# Fitting a Nanobody to a Streptomyces Immunity Protein

A site that mixes hydrophobic side chains with charged ones poses a chemical dilemma. Covering nonpolar surface is favorable, but stripping water from nearby charges is costly unless they receive new partners. The target here, a contact-dependent growth inhibition system immunity protein from an unclassified Streptomyces, presents such a site across its helices and adjoining loops.

Target sequence: MNDLELSLEQIEGAPWPAPSDDDTRLVRTAHALRREPIGALDAEGLRLLISQDIGLDMLVPRAVTLLREDPLAEGDHYPGDLLGAVLEVPVDFWTRHRDLAAEVEQIAASVPPEDLFTPLPERIALFRTAVNR

Starting nanobody sequence: QVQLQESGGGLVQAGGSLRLSCAASGTTISDDYTGWYRQAPGKEREFVAAIELLGSISYADSVKGRFTISRDNAKNTVYLQMNSLKPEDTAVYYCAVALLDDDTNRFRLYWGQGTQVTVSS

The predicted pose of the binder on its target:
Amino acid sequence: MNDLELSLEQIEGAPWPAPSDDDTRLVRTAHALRREPIGALDAEGLRLLISQDIGLDMLVPRAVTLLREDPLAEGDHYPGDLLGAVLEVPVDFWTRHRDLAAEVEQIAASVPPEDLFTPLPERIALFRTAVNR
Amino acid sequence: QVQLQESGGGLVQAGGSLRLSCAASGTTISDDYTGWYRQAPGKEREFVAAIELLGSISYADSVKGRFTISRDNAKNTVYLQMNSLKPEDTAVYYCAVALLDDDTNRFRLYWGQGTQVTVSS
């Protein structure tokens, strides 16, 4: 689909002001990633934007695609940090996207407990609380 | 306001038993996640046992067969029965519940003050 060739900036139709010199590296990186084609975002790009609640409707489905192939896909921080970011998405997102919530539950359940280290077990428990209400 | 108060800790000889309680006020302990964690000096807090949504129970491998978590909804209290205690079980034990944080629209773990358990050899 052509959406993978578009950036979040293009899809949302809401350009952000250019970053200022005072902005942190995190803010400048988020601005830059919002201009990248969605299909070019790797695990770290997705992790960063999702953790900042940026572009969730477009990016969570992309993250789930990667997580189906590797539930412990790693950005820059630790194995499974992409899953960790997805698990912390606001409760209202899951209410609006019940099919994605079911996929994330299946992905989380597929990981042997011995491969789940902090913060994943806690985040899985909180995710289950959120989606089963 | 929400408060969790652990009790039942103390000094016990190896092989002994203790029963921890966590009484909640300002919220109802419901079918939501309720758990016990522990933290030894100089170490990170680690998972011990939980009752998850829908009633499933999980334990850390290090305590399986020795510890039992239970909940009494009428008393708004969660318990941890600890048997066959070892010096390695020495830690501050915390109870935790999952509560919705309306400001962030996310569930967060809310923690009690902790109760000290010391197991002597």

All structures and binding changes described here are computed predictions, not laboratory measurements. Residues are numbered sequentially along each chain, without an antibody numbering scheme.

In the starting model, the nanobody's third binding loop, CDR3, supplies most of the interface through N105, R106, F107, R108 and L109. D32 and Y33 in CDR1, L53 in CDR2 and framework Y37 also meet the target. Each mutant is made from, and compared with, the best design so far, called the baseline.

## 1. Position 53

Changing L to I at position 53 gives a mutant that is expected to be a stronger binder. Leucine lies against target T129 and N132, and isoleucine also reaches R133, while binder Y37 loses contact with target E122. Branching closer to the backbone may fit this surface better. The mutant becomes the baseline.

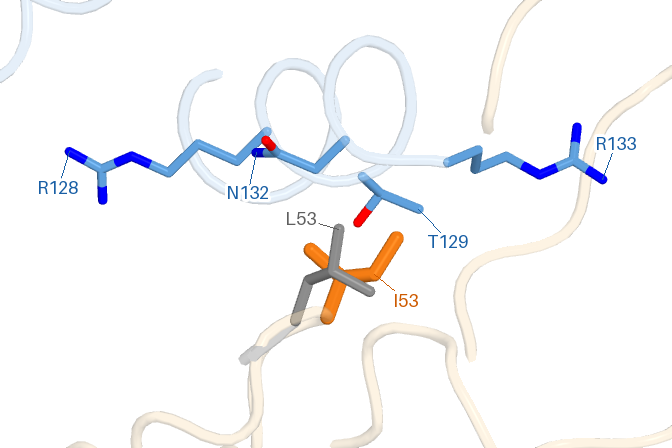
L to I at position 53, with the old side chain gray, the new one orange, and target R128, T129, N132 and R133 blue. These views use one predicted model apiece and draw its polar contacts as dashes; some don't hold up in repeat predictions, and the text doesn't count them.

## 2. Position 52

With E to V at position 52, a much weaker binder is expected. In the baseline, this CDR2 glutamate forms a salt bridge with target R128. Valine cannot pair with that charge, a plausible cause, although the mutant has no reliable bound structure to inspect.

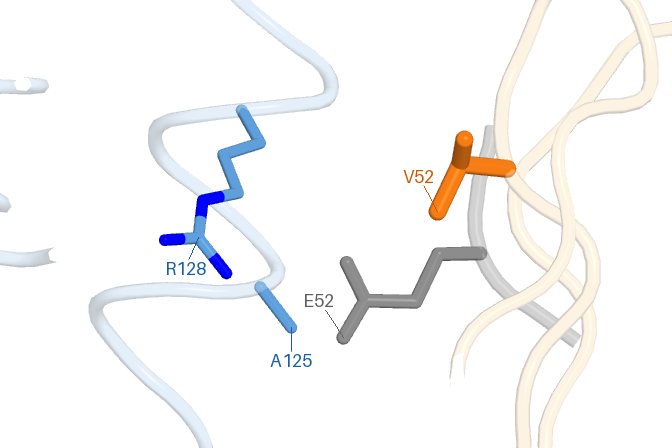
E to V at position 52, beside target A125 and R128.

## 3. Positions 32 and 109

Combining D to K at position 32 with L to K at position 109 is expected to weaken binding greatly. Binder D32, initially paired with target R133, has no stable contact in this baseline, whereas L109 rests against target E122 and L126. The mutant's placement is uncertain. A charge may be unwelcome beside the target's leucine, but either mutation could be responsible.

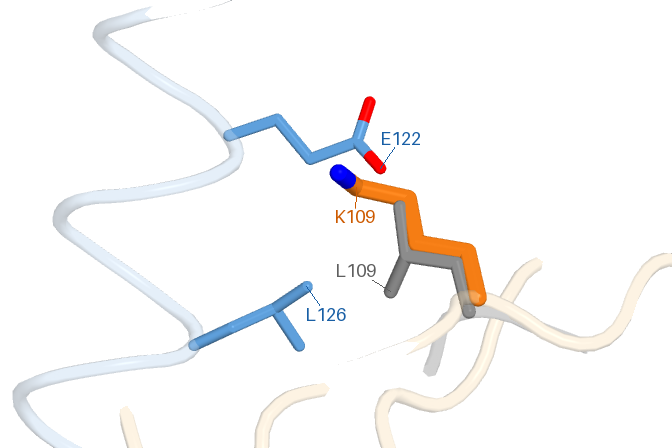
L to K at position 109, overlaid on the baseline pose near target E122 and L126.

## 4. Position 52

The mutant with E to N at position 52 is expected to be a weaker binder. Asparagine loses the salt bridge to target R128 and finds no lasting replacement. Taken with the valine result, this suggests that polarity alone cannot substitute for glutamate's charge and reach.

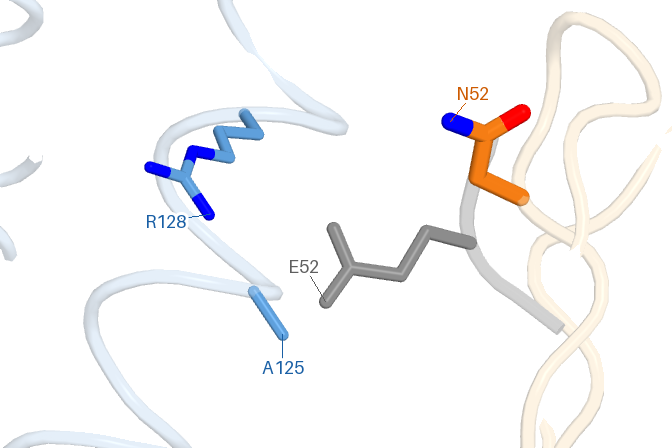
E to N at position 52, beside target A125 and R128.

## 5. Positions 100 and 107

A far weaker binder is predicted from L to F at position 100 plus F to D at position 107. Binder L100 only grazes target V91, but F107 sits among target V91, L126, T129, A130 and R133. No dependable complex emerges. Putting a carboxylate into that largely nonpolar patch is the likelier cause, though the mutations are not tested separately.

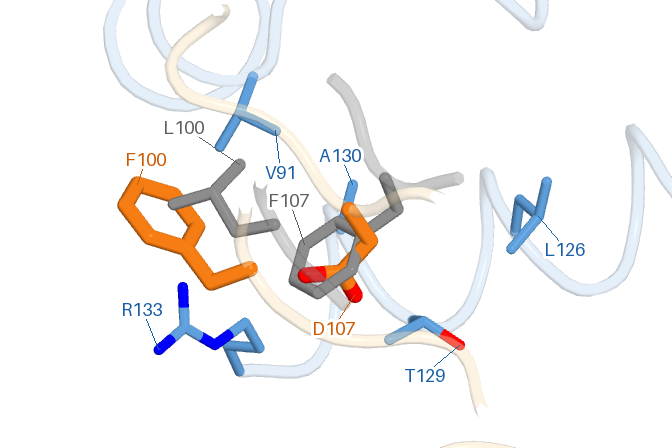
L to F at position 100 and F to D at position 107, overlaid on the baseline pose near target V91, L126 and A130.

## 6. Position 109

Mutating L to W at position 109 is expected to make a much weaker binder. Tryptophan keeps leucine's contacts with target E122 and L126, adds A125, and hydrogen bonds to the E122 backbone. Elsewhere, binder E44 gains a hydrogen bond to target T118, and binder R108 loses its salt bridge with target E88. These contacts do not readily explain so large a decline.

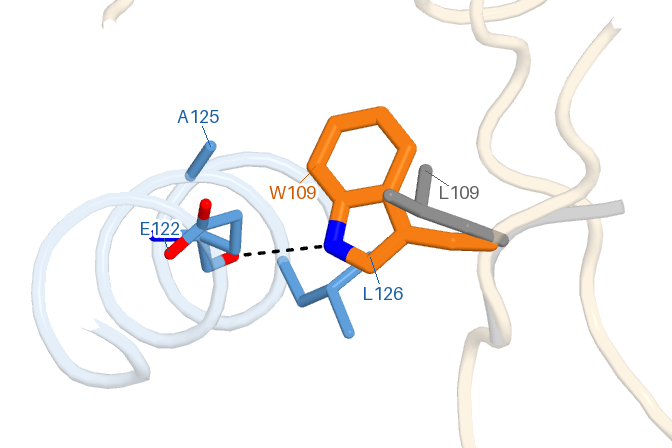
L to W at position 109, with target E122, A125 and L126.

## 7. Position 109

After L to Y at position 109, the nanobody is expected to bind far more weakly. Leucine's packing against target E122 and L126 gives way to an uncertain arrangement. One possibility is that tyrosine's hydroxyl is costly to bury here.

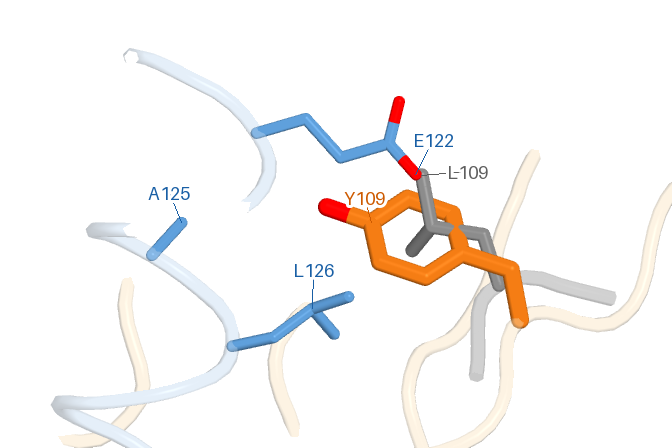
L to Y at position 109, overlaid on the baseline pose near target E122, A125 and L126.

## 8. Positions 106 and 107

R to H at position 106 with F to N at position 107 is expected to yield a much weaker binder. Binder R106 forms a salt bridge with target D53, hydrogen bonds to the E88 backbone and lies against P90. The mutant cannot be placed reliably. Histidine is shorter and mostly neutral, and asparagine lacks phenylalanine's broad nonpolar face, so both may contribute.

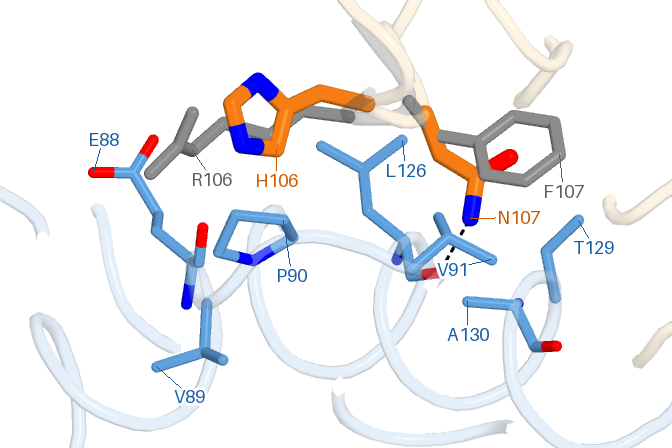
R to H at position 106 and F to N at position 107, near target E88, P90, V91 and L126.

## 9. Positions 106 and 107

Pairing R to Y at position 106 with F to H at position 107 gives a predicted far weaker binder. Its bound geometry is unresolved. Tyrosine cannot reproduce arginine's salt bridge to target D53, and histidine offers target V91 and L126 a smaller, more polar ring. Either could account for the loss.

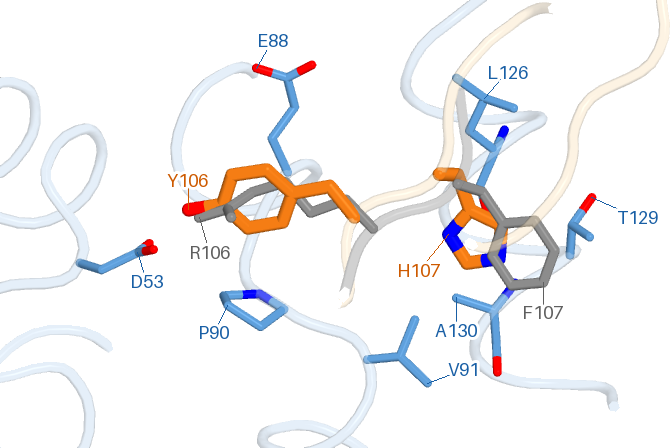
R to Y at position 106 and F to H at position 107, overlaid on the baseline pose near target D53, E88, V91 and L126.

## 10. Position 109

The mutant with L to F at position 109 is expected to be a stronger binder. Phenylalanine retains the packing against target E122 and L126. In the binder's framework, E44 gains hydrogen bonds to the side chain and backbone of target T118, and W111 settles against target E122.

Binder R108 loses its salt bridge with target E88, as in the tryptophan mutant, so that loss alone is unlikely to explain the earlier decline. The position seems to accept a pure hydrocarbon ring better than a larger one bearing a polar group. The new baseline carries I53 and F109.

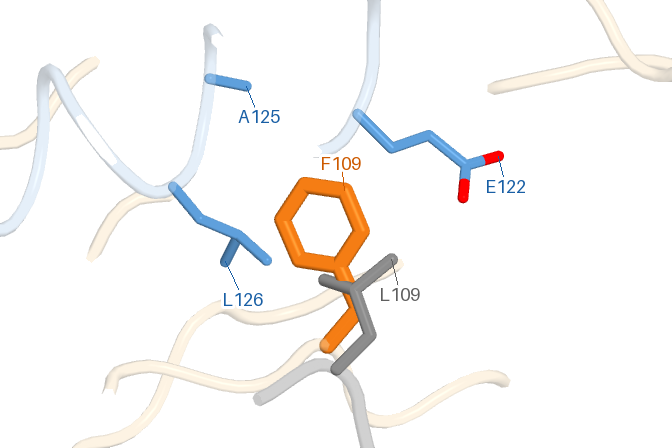
L to F at position 109, with target E122, A125 and L126.

## 11. Position 106

On its own, R to Y at position 106 is expected to produce a much weaker binder. Arginine's contacts with target D53, E88 and P90 are replaced by no trustworthy pose. Because binder F107 is untouched, the result isolates the arginine, whose long, positively charged side chain probably suits this acidic edge.

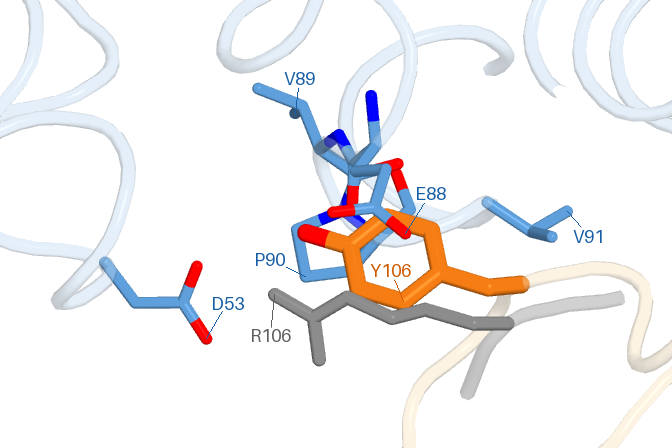
R to Y at position 106, overlaid on the baseline pose near target D53, E88 and P90.

## 12. Positions 33 and 107

Together, Y to R at position 33 and F to Y at position 107 are expected to make a stronger binder. Binder Y33 packs against target A125, whereas R33 merely brushes A125 and T129. Binder Y107 keeps phenylalanine's contacts with target V91, L126, T129, A130 and R133.

Nearby, binder N105 gains packing against target V91 and hydrogen bonds to the V91 and D92 backbones, giving up its bond to the D92 side chain. Retaining the ring may preserve the fit while the loop adjusts, but neither mutation can be credited alone. Both join the baseline.

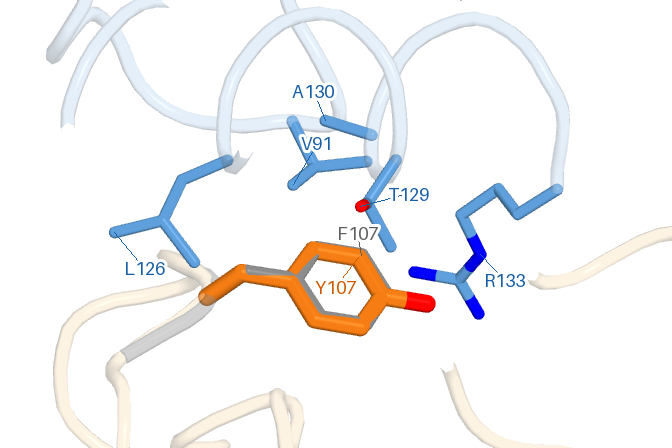
F to Y at position 107, among target V91, L126, T129, A130 and R133.

## 13. Positions 105 and 106

N to L at position 105 plus R to Q at position 106 is expected to leave a far weaker binder. The complex is no longer modelled with confidence. Leucine's side chain cannot replace asparagine's hydrogen bonds to the target backbone at V91 and D92, and glutamine cannot form a salt bridge with target D53. Their separate costs are unknown.

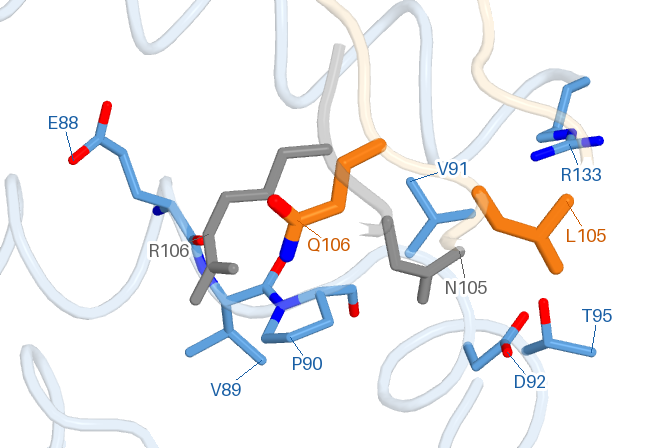
N to L at position 105 and R to Q at position 106, overlaid on the baseline pose near target E88, P90, V91 and D92.

## 14. Positions 33 and 106

With R to G at position 33 and R to N at position 106, a much weaker binder is expected. No clear binding mode remains. Binder R33 only skims target A125 and T129, so losing R106's hold on target D53, E88 and P90 seems the likelier cause, although glycine could also loosen CDR1.

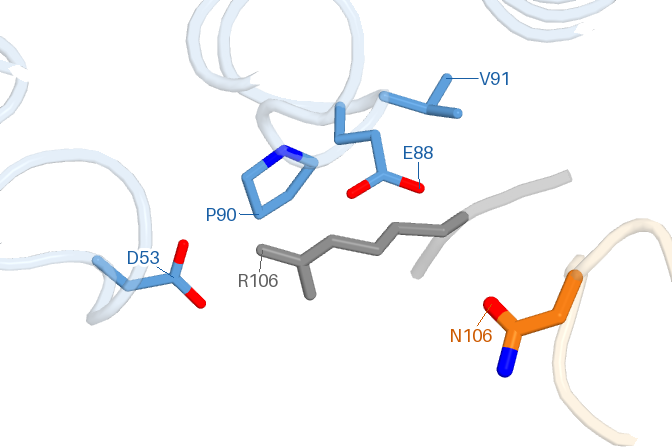
R to N at position 106, overlaid on the baseline pose near target D53, E88, P90 and V91.

## 15. Position 109

Changing F to W at position 109 is expected to give a far weaker binder. Phenylalanine now contacts target E122, A125 and L126. Tryptophan again hydrogen bonds to the E122 backbone but loses A125, while binder I53 loses target R133. Tryptophan has fared poorly in both backgrounds, suggesting that its bulk costs more than the hydrogen bond repays.

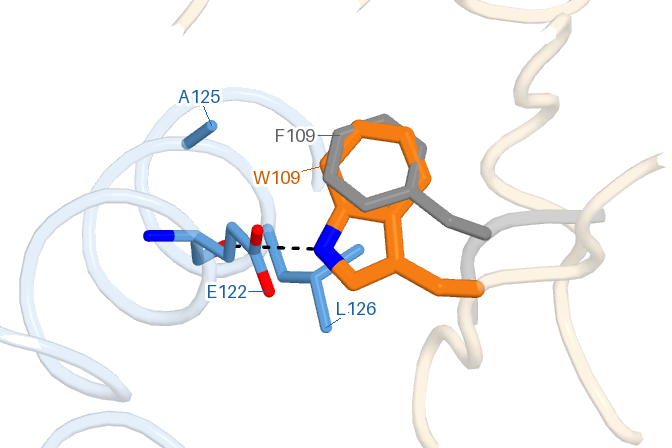
F to W at position 109, with target E122, A125 and L126.

## 16. Position 105

The mutant with N to D at position 105 is expected to be a much weaker binder. Asparagine lies along target P90, V91 and D92, hydrogen bonding to that stretch of backbone, whereas the mutant has no convincing placement. Aspartate is similar in shape, but its side chain cannot donate a hydrogen bond and may repel target D92.

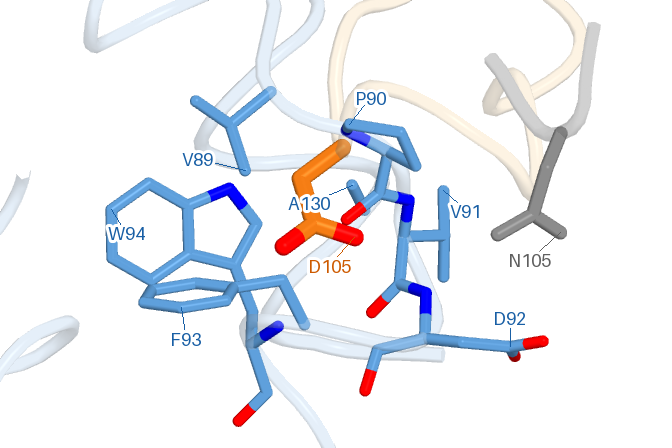
N to D at position 105, overlaid on the baseline pose near target P90, V91 and D92.

## 17. Position 100

Following L to G at position 100, a far weaker binder is predicted. Leucine makes only glancing contact with target V91 and R133, which does not explain why the mutant lacks a well-defined pose. It may support the shape of CDR3, which glycine would make more flexible.

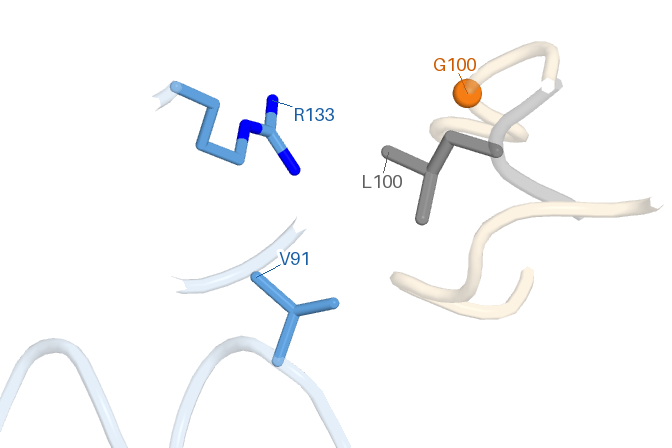
L to G at position 100, overlaid on the baseline pose near target V91 and R133.

## What the target wants

The best design is mutant 12, carrying R33, I53, Y107 and F109. It is expected to be a much stronger binder than the starting nanobody, and its interface is predicted with confidence.

Final sequence: QVQLQESGGGLVQAGGSLRLSCAASGTTISDDRTGWYRQAPGKEREFVAAIEILGSISYADSVKGRFTISRDNAKNTVYLQMNSLKPEDTAVYYCAVALLDDDTNRYRFYWGQGTQVTVSS

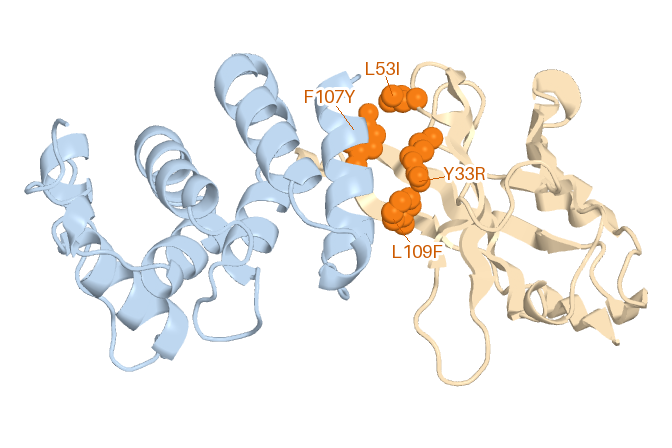
The final complex, with the target pale blue, the binder pale orange and side chains that differ from the start as orange spheres.

The predictions favor an interface carried by CDR3. Position 105 suits an amide that bonds to the target backbone at V91 and D92, and 106 an arginine that reaches target D53. Position 107 suits tyrosine or phenylalanine against the patch around target V91 and L126. Position 109 suits a hydrocarbon side chain beside target E122 and L126, with phenylalanine preferred to leucine.

Around this core, the models favor isoleucine at 53 and retaining glutamate at 52 and leucine at 100. In the final complex, binder L54 also rests on target N132, and the framework adds support: E44 hydrogen bonds to target T118, while R45 forms a salt bridge with target E122 and W111 packs against it.

The predictions argue against tryptophan or tyrosine at 109, aspartate at 105, glycine at 100, and removing the charge at 52 or 106. Small polar residues at 107 also look unfavorable, though they appear only alongside other mutations.